A binder at this site on a bacterial acyl-CoA thioesterase faced a mixed chemical problem: covering aromatic and aliphatic side chains while accommodating exposed backbone groups and scattered charges. All structures and effects described here were predicted by a model, and none was tested experimentally.

Target sequence: MENYKLVLPEHLNHYGYLFGGNLLKWIDEMGYIAVTLDYPGCNFVTVAMDKIVFRKSIKKGTILCFETVKNREGQTSVEYTVNAYKDSIDTGEREMVFTTQITFVCLDKNGNKKKLSKDRSASEVSDDATDLNQ

Starting minibinder, 65 residues: GLSEEEEDEAIQKLFQKQAKQFNKFLKSNYKEVSKSGDIELAKKRQNEFREMFNKEFDKFFKSLQ

Modelled complex:
């Protein structure tokens, strides 16, 4: 899943650098969008952001591409890799500026772990030839 | 006076520190949700924690002046 964010002046400090809290917010949102679309009917809470690497500071006018890819699925938890890339307008090449592994847990309304719903992303694509009803 | 490269390195170090603190907070916040059942309060606490990082970042940049 890919999503884009344009870095605007409101996201920056007075010296033109993106706030770290704003970047972490976007990472959480990108993961939350992916996990919520993949597993409808869950109440997700973020429980970890592991292996965070910041590679480069981010300035005004940057277009960030967020790539969110599922790594691992447990019974009540899902882990995604979220990568942020800065696109180079001059070369068309991407530079990775951030990466992390973010984990969500499905909870019921009482805060207890709830088994994940069926992964919606795995169903009904054109290679629905899984054919495994045996 | 820092160069752009020196500022970038300083920012990266601050963000790495903030990221470690945030991960520690996320584990604690999840334990609290498990007790209270209040998922919305947990999300609110996450936002407040990230806002604290933004205030820290502002102070950090003032110290570079």
């Amino acid at each position: 899943m890919e999503n884009y964010k344009l870095v605007l002046p409101e996201h920056l400090n007075h010296y033109g650098y993106l706030f770290g809290g704003n970047l972490l917010k976007w990472i959480d949102e990108m993961g939350y969008i992916a996990v919520t679309l993949d597993y409808p009917g869950c109440n997700f809470v973020t429980v970890a952001m592991d292996k965070i690497v910041f590679r480069k500071s981010i300035k005004k006018g940057t277009i960030l591409c967020f790539e969110t890819v599922k790594n691992r699925e447990g019974q009540t938890s899902v882990e995604y890799t979220v990568n942020a890339y800065k696109d180079s307008i001059d070369t068309g090449e991407r530079e990775m500026v951030f990466t992390t592994q973010i984990t969500f847990v499905c909870l019921d309304k009482n805060g207890n772990k709830k088994k994940l719903s069926k992964d919606r992303s795995a169903s009904e694509v054109s290679d629905d030839a899984t054919d495994l009803n045996q | 006076g820092l160069s752009e490269e020196e500022e970038d390195e300083a920012i990266q170090k601050l963000f790495q520190k903030q990221a470690k603190q945030f991960n520690k907070f996320l584990k604690s916040n999840y334990k609290e949700v498990s007790k209270s059942g209040d998922i919305e309060l947990a999300k609110k606490r996450q936002n407040e924690f990230r806002e604290m990082f933004n205030k820290e970042f502002d102070k950090f940049f003032k110290s570079l002046q």

The binder met the target with two helices. Each round made replacements in the parent sequence, meaning the best design up to that point.

Round 1 made Glu7Leu/Phe22Tyr in the first helix, where Glu7 hydrogen-bonded to target Tyr17 and Phe22 lay against target Leu24 and Met49. The ranking hardly moved, and the parent sequence stayed. Both new residues kept the same partners, with Leu7 substituting packing for the hydrogen bond.

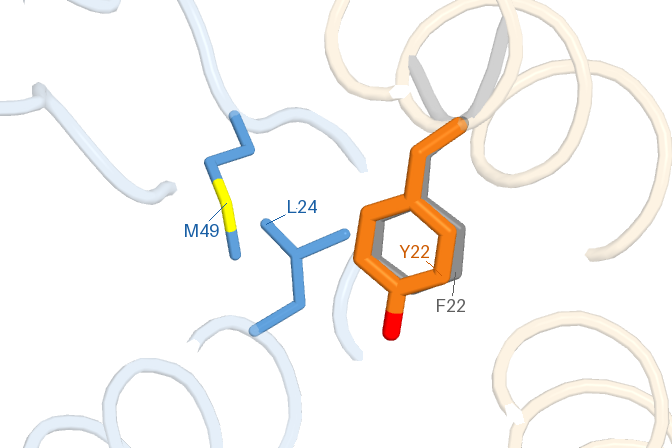
Phe22Tyr beside target Leu24 and Met49, with the old side chain gray, the new one orange and target residues blue. Only one of the repeated predictions is pictured each time, with dashes for its possible hydrogen bonds; the text follows the consensus of the predictions, so the two can differ.

Round 2 tried Phe15Ile/Asp58Glu. Phe15, in the first helix, contacted target Gly20 and Phe54; Asp58, in the second, touched target Phe19. The variant ranked worse and was dropped. Ile15 kept both partners, while Glu58 shifted to target His14. A branched side chain may have fitted less well than a flat ring, though either replacement could have been responsible.

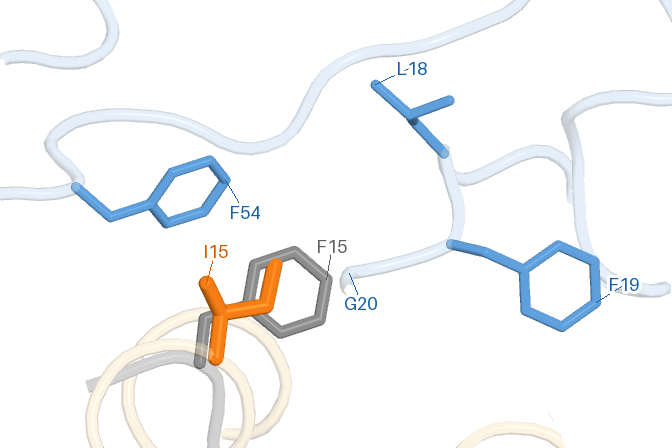
Phe15Ile near target Phe19, Gly20 and Phe54.

In round 3, Ile11Gln/Phe15His changed the same ring along with Ile11, which rested on target Tyr17 and Ser57. Computed binding went down. His15 retained the ring's partners, and Gln11 kept Tyr17 while hydrogen-bonding to Ser57, so the cost may have come from burying more polar groups.

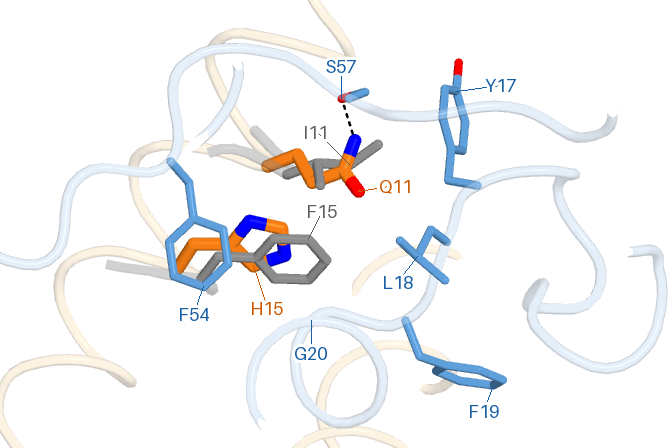
Ile11Gln/Phe15His with target Tyr17, Gly20, Phe54 and Ser57.

Round 4 introduced Gln12Leu/Ala19Gly into the first helix. Gln12 lay against target Arg55 and hydrogen-bonded to its backbone; Ala19 touched target Ile52. The modelled interface improved greatly, and this became the parent sequence. Leu12 spanned target Phe54, Arg55 and Lys56, Gly19 made little contact, and binder Lys27 gained a salt bridge to target Asp50. Broader nonpolar packing by leucine was a plausible cause, but its effect was not separated from glycine's.

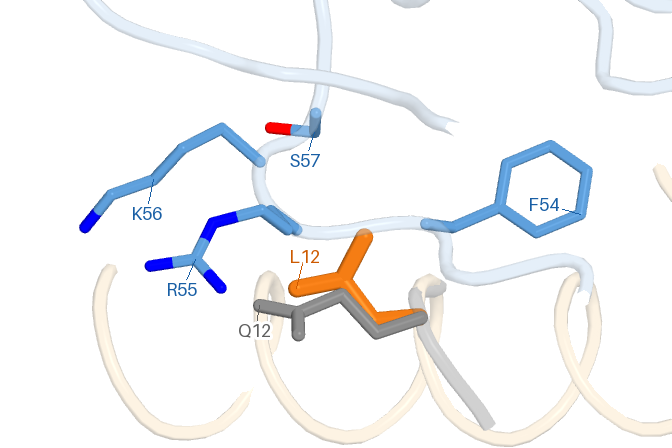
Gln12Leu beside target Phe54, Arg55 and Lys56.

Round 5 tested Leu26Ala/Val33Phe farther along that helix. Leu26 covered target strand residues Thr46, Ala48 and Met49, whereas Val33 only grazed target Leu107 and Gly111. By the model, the variant was far less likely to bind. Phe33 engaged both its neighbours, but Ala26 scarcely reached the strand, and hydrogen bonds were lost elsewhere. Alanine probably left a gap, though the bulkier Phe33 could also have disturbed the fit.

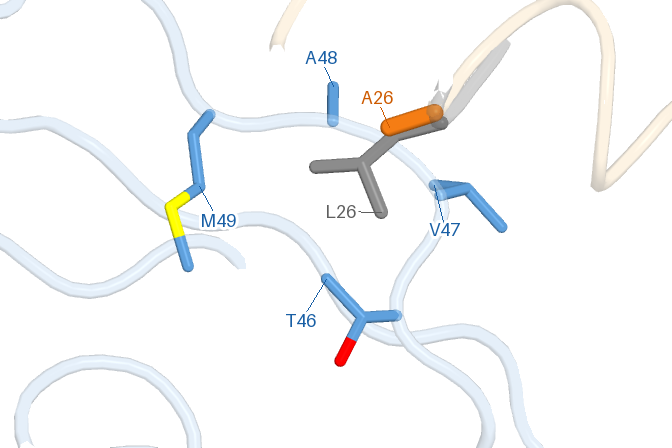
Leu26Ala against target Thr46, Val47, Ala48 and Met49.

Round 6 combined Phe15Asn/Asn54Leu. In the parent sequence, Phe15 now touched target Phe19 as well as Gly20 and Phe54. Second-helix Asn54 also touched Phe19 and hydrogen-bonded to target Asn22 and the Gly21 backbone. The pair ranked far worse. Asn15 kept only Phe54 and Leu54 only Phe19, suggesting losses in both packing and polar pairing.

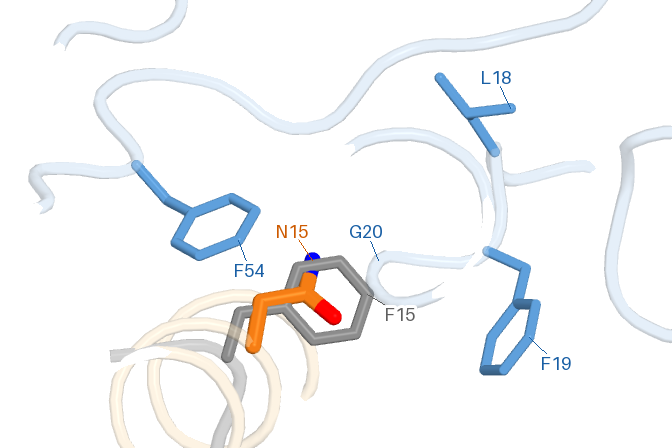
Phe15Asn with target Phe19, Gly20 and Phe54.

Round 7, Leu12Pro/Phe15Gln, altered two residues that shared target Phe54. The result was inferior by the score. Pro12 lost that contact, while Gln15 lost target Phe19 but hydrogen-bonded to the backbone of target Leu18. The new bond apparently could not offset reduced packing, and proline may have strained the helix.

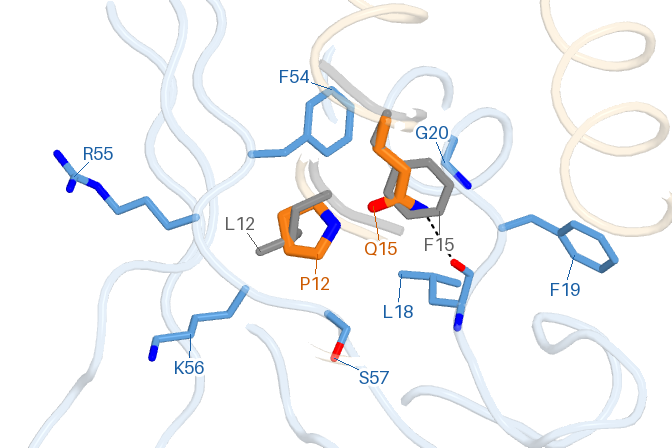
Leu12Pro/Phe15Gln among target Leu18, Gly20, Phe54, Arg55 and Lys56.

Round 8 placed Gln46Tyr/Phe57Thr in the second helix. Gln46 hydrogen-bonded to target Asp28, and Phe57 sat among target Asn13, Tyr17 and Phe19. The modelled interface deteriorated sharply. Tyr46 preserved the hydrogen bond, but Thr57 reached only Phe19, pointing to lost aromatic packing. Binder Arg50 also came close to the like-charged target Lys25.

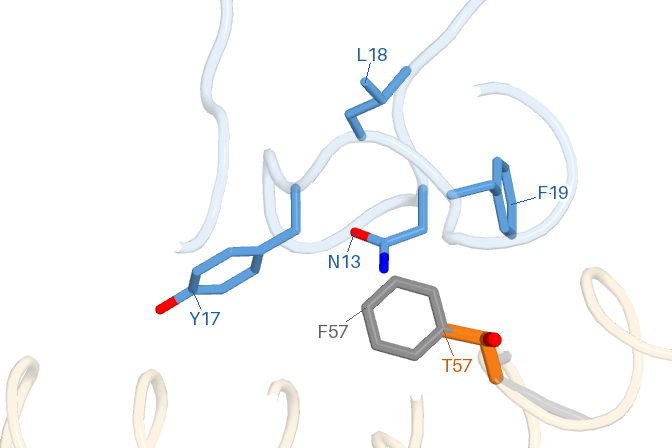
Phe57Thr near target Asn13, Tyr17 and Phe19.

In round 9, Glu7Leu/Val33Leu revisited the hydrogen bond to target Tyr17 and the marginal contact with target Leu107. Computed binding was essentially unchanged. Leu7 rested on Tyr17 and Leu33 reached target Val45 and Leu107, but the added packing brought no evident benefit, and neither was kept.

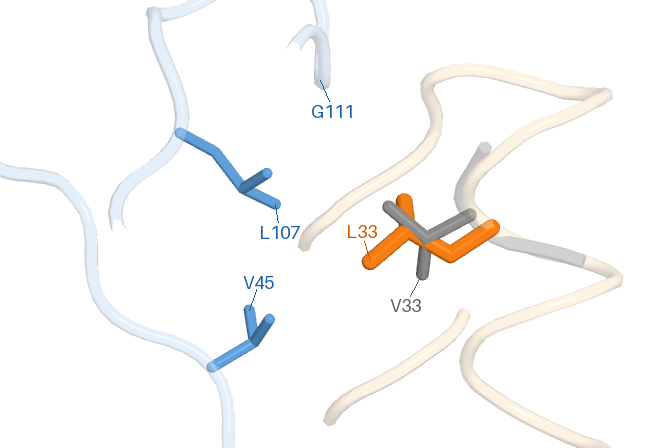
Val33Leu beside target Val45, Leu107 and Gly111.

Round 10 made Phe15Tyr/Phe22Arg, changing the ring at target Phe19, Gly20 and Phe54 and the ring at target Leu24 and Met49. This design ranked worse. Tyr15 added target Leu24, Ile52 and Phe98 but left Phe19, Arg22 kept only Met49, and binder Leu12 lost target Arg55 and Lys56. Polar groups in these nonpolar patches may have shifted the helix.

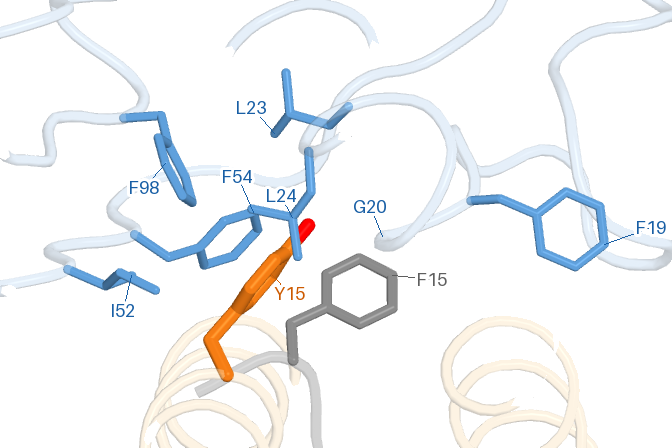
Phe15Tyr among target Gly20, Leu24, Ile52, Phe54 and Phe98.

Round 11 tried Glu4Trp/Asp8Gln near the binder's N-terminus. Glu4 formed a salt bridge with target Lys59, and Asp8 hydrogen-bonded to target Ser57. The variant was about level with the parent sequence, which was retained. Trp4 found no stable partner and Gln8 only brushed target Lys56 and Ser57, suggesting that the original polar contacts contributed little.

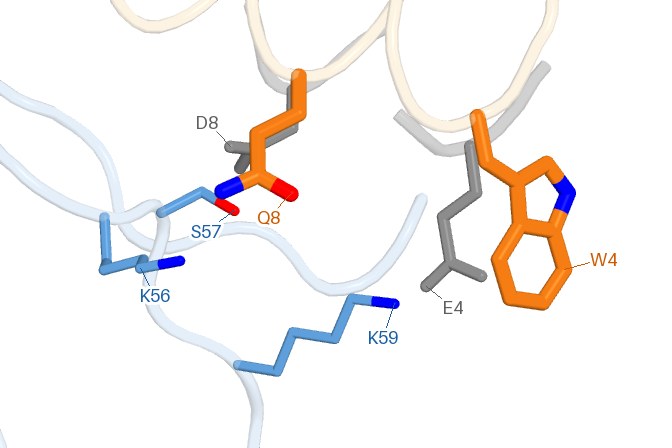
Glu4Trp/Asp8Gln with target Lys56, Ser57 and Lys59.

Round 12, Asp8Tyr/Phe57Leu, replaced the same aspartate and the ring contacting target Asn13, Tyr17 and Phe19. Computed binding fell steeply. Tyr8 lay on target Lys56 and Ser57 and kept a backbone hydrogen bond, but Leu57 lost Tyr17 and binder Glu4 lost its salt bridge. Given the tolerance seen in round 11, removing the ring was the likelier cause.

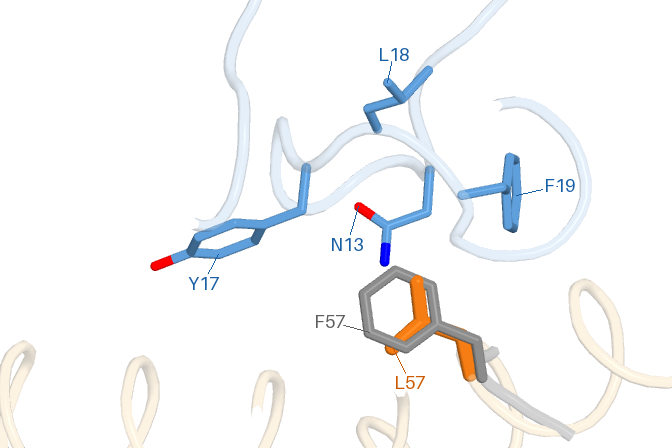
Phe57Leu beside target Asn13, Tyr17 and Phe19.

Round 13 paired Phe15Met/Gln65Ile, affecting the ring over target Phe19, Gly20 and Phe54 and the terminal residue touching target Tyr15. By the score, it was far inferior. Ile65 kept its partner, whereas Met15 held only Phe54. Hydrophobicity alone seemed insufficient at binder position 15.

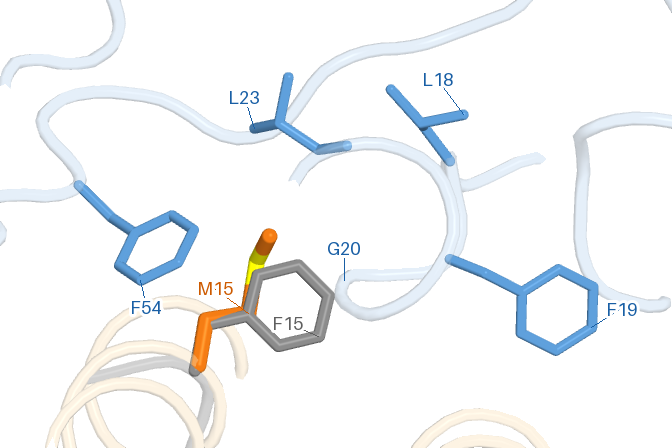
Phe15Met near target Phe19, Gly20 and Phe54.

Round 14 introduced Arg50Leu/Phe61Leu in the second helix. Arg50 lay across target Gly21, Leu24 and Lys25, and Phe61 against target Tyr15 and Tyr17. The design ranked about the same and was not adopted. Both leucines preserved those contacts, suggesting that aliphatic packing sufficed, although binder Lys27 lost its salt bridge.

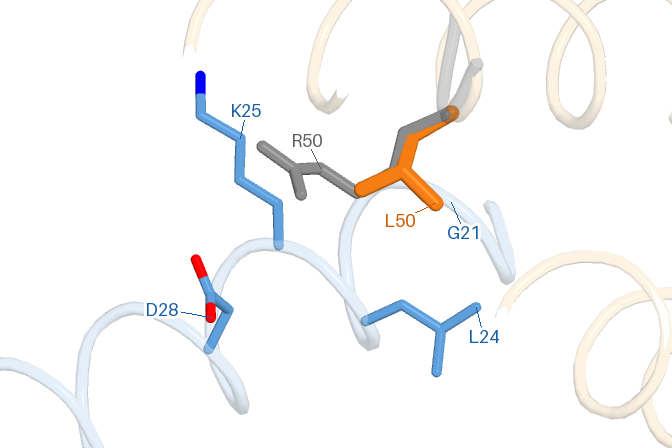
Arg50Leu with target Gly21, Leu24 and Lys25.

In round 15, Arg50Phe/Lys62Gln changed that arginine and a lysine without a steady target partner. The model found binding about as likely as before. Phe50 covered the same patch as arginine and Gln62 remained unengaged, so position 50 appeared not to need a charge.

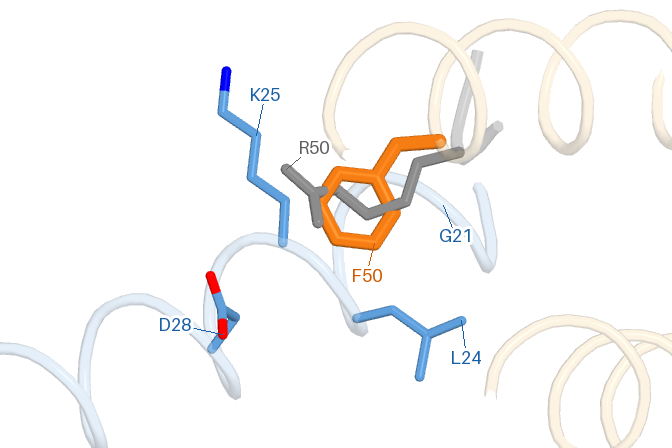
Arg50Phe with target Gly21, Leu24 and Lys25.

Round 16 tested Tyr30Trp/Lys43Tyr, one replacement in each helix. Tyr30 contacted target Val47 and Val105, while Lys43 skimmed target Tyr32 and Phe44. No clear difference emerged, and the parent sequence stood. Trp30 added target Val45, Leu107 and Lys113, and Tyr43 hydrogen-bonded to the Phe44 backbone. The contacts did not explain the lack of gain.

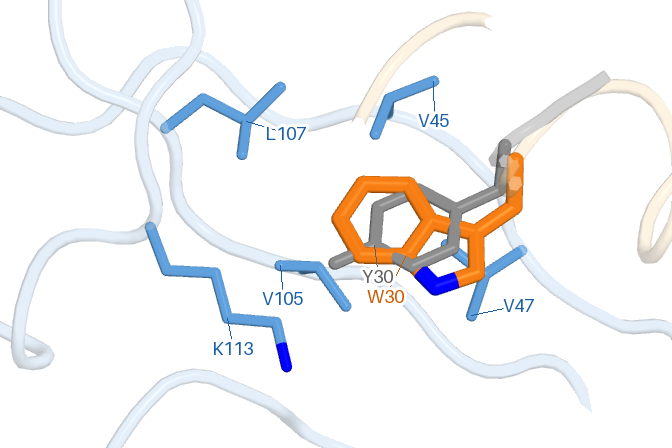
Tyr30Trp among target Val45, Val47, Val105, Leu107 and Lys113.

Round 17 made Ile11Val/Arg50Leu, where Ile11 touched target Tyr17 and Arg50 covered target Gly21, Leu24 and Lys25. Computed binding went up, and both replacements were kept. Their partners were unchanged, but binder Asp8 gained polar contacts with target Tyr17 and Lys59, and binder Lys43 with target Tyr32. Asp8's bond to the target Ser57 backbone and binder Lys27's salt bridge were lost. Because Arg50Leu had been neutral alongside Phe61Leu, the gain may have reflected the smaller valine or the retention of Phe61.

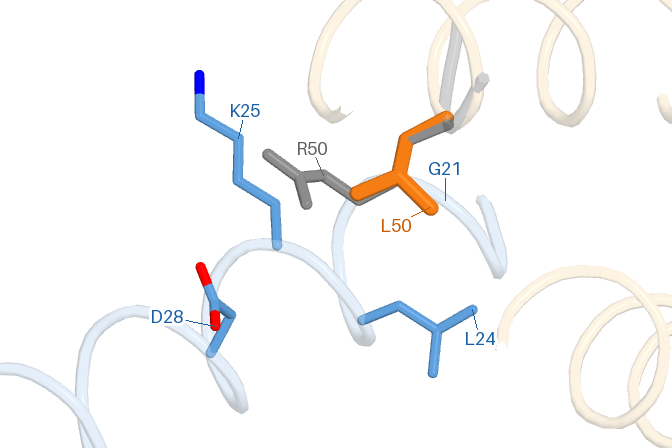
Arg50Leu beside target Gly21, Leu24, Lys25 and Asp28.

The best design overall carried Ile11Val/Gln12Leu/Ala19Gly/Arg50Leu. It ranked far better than the start, and its interface was predicted with confidence.

Final sequence: GLSEEEEDEAVLKLFQKQGKQFNKFLKSNYKEVSKSGDIELAKKRQNEFLEMFNKEFDKFFKSLQ

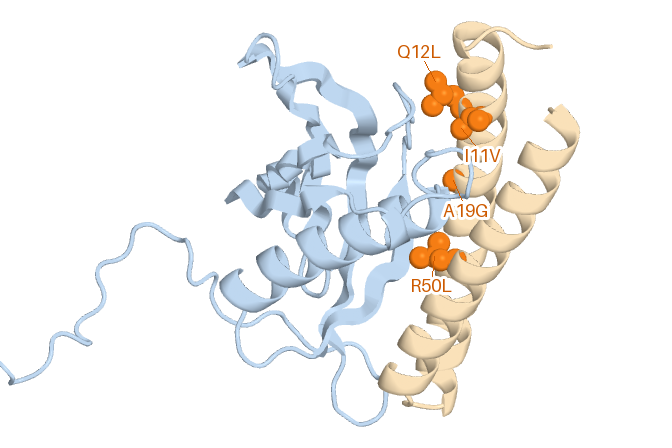
The final complex, with the target pale blue, the binder pale orange and side chains differing from the start as orange spheres.

The predictions favored phenylalanine at binder position 15, against target Phe19, Gly20 and Phe54, and at position 57, against target Asn13, Tyr17 and Phe19. Every variant replacing either ring ranked lower, although each carried a second replacement. They also favored leucine at 26 along the target strand, leucine at 12 together with glycine at 19, and valine at 11 together with leucine at 50. Binder Gln16, Asn23 and Asn54 supplied hydrogen bonds to the target backbone, though the first two were never varied.

Binder positions 4, 7 and 8 appeared tolerant, and extra bulk at 30 or 33 offered no evident advantage. By the model, the changes to avoid were aliphatic or polar substitutes for the two key rings, a shortened side chain at 26 and, less certainly, proline at 12, arginine at 22 or loss of the amide at 54.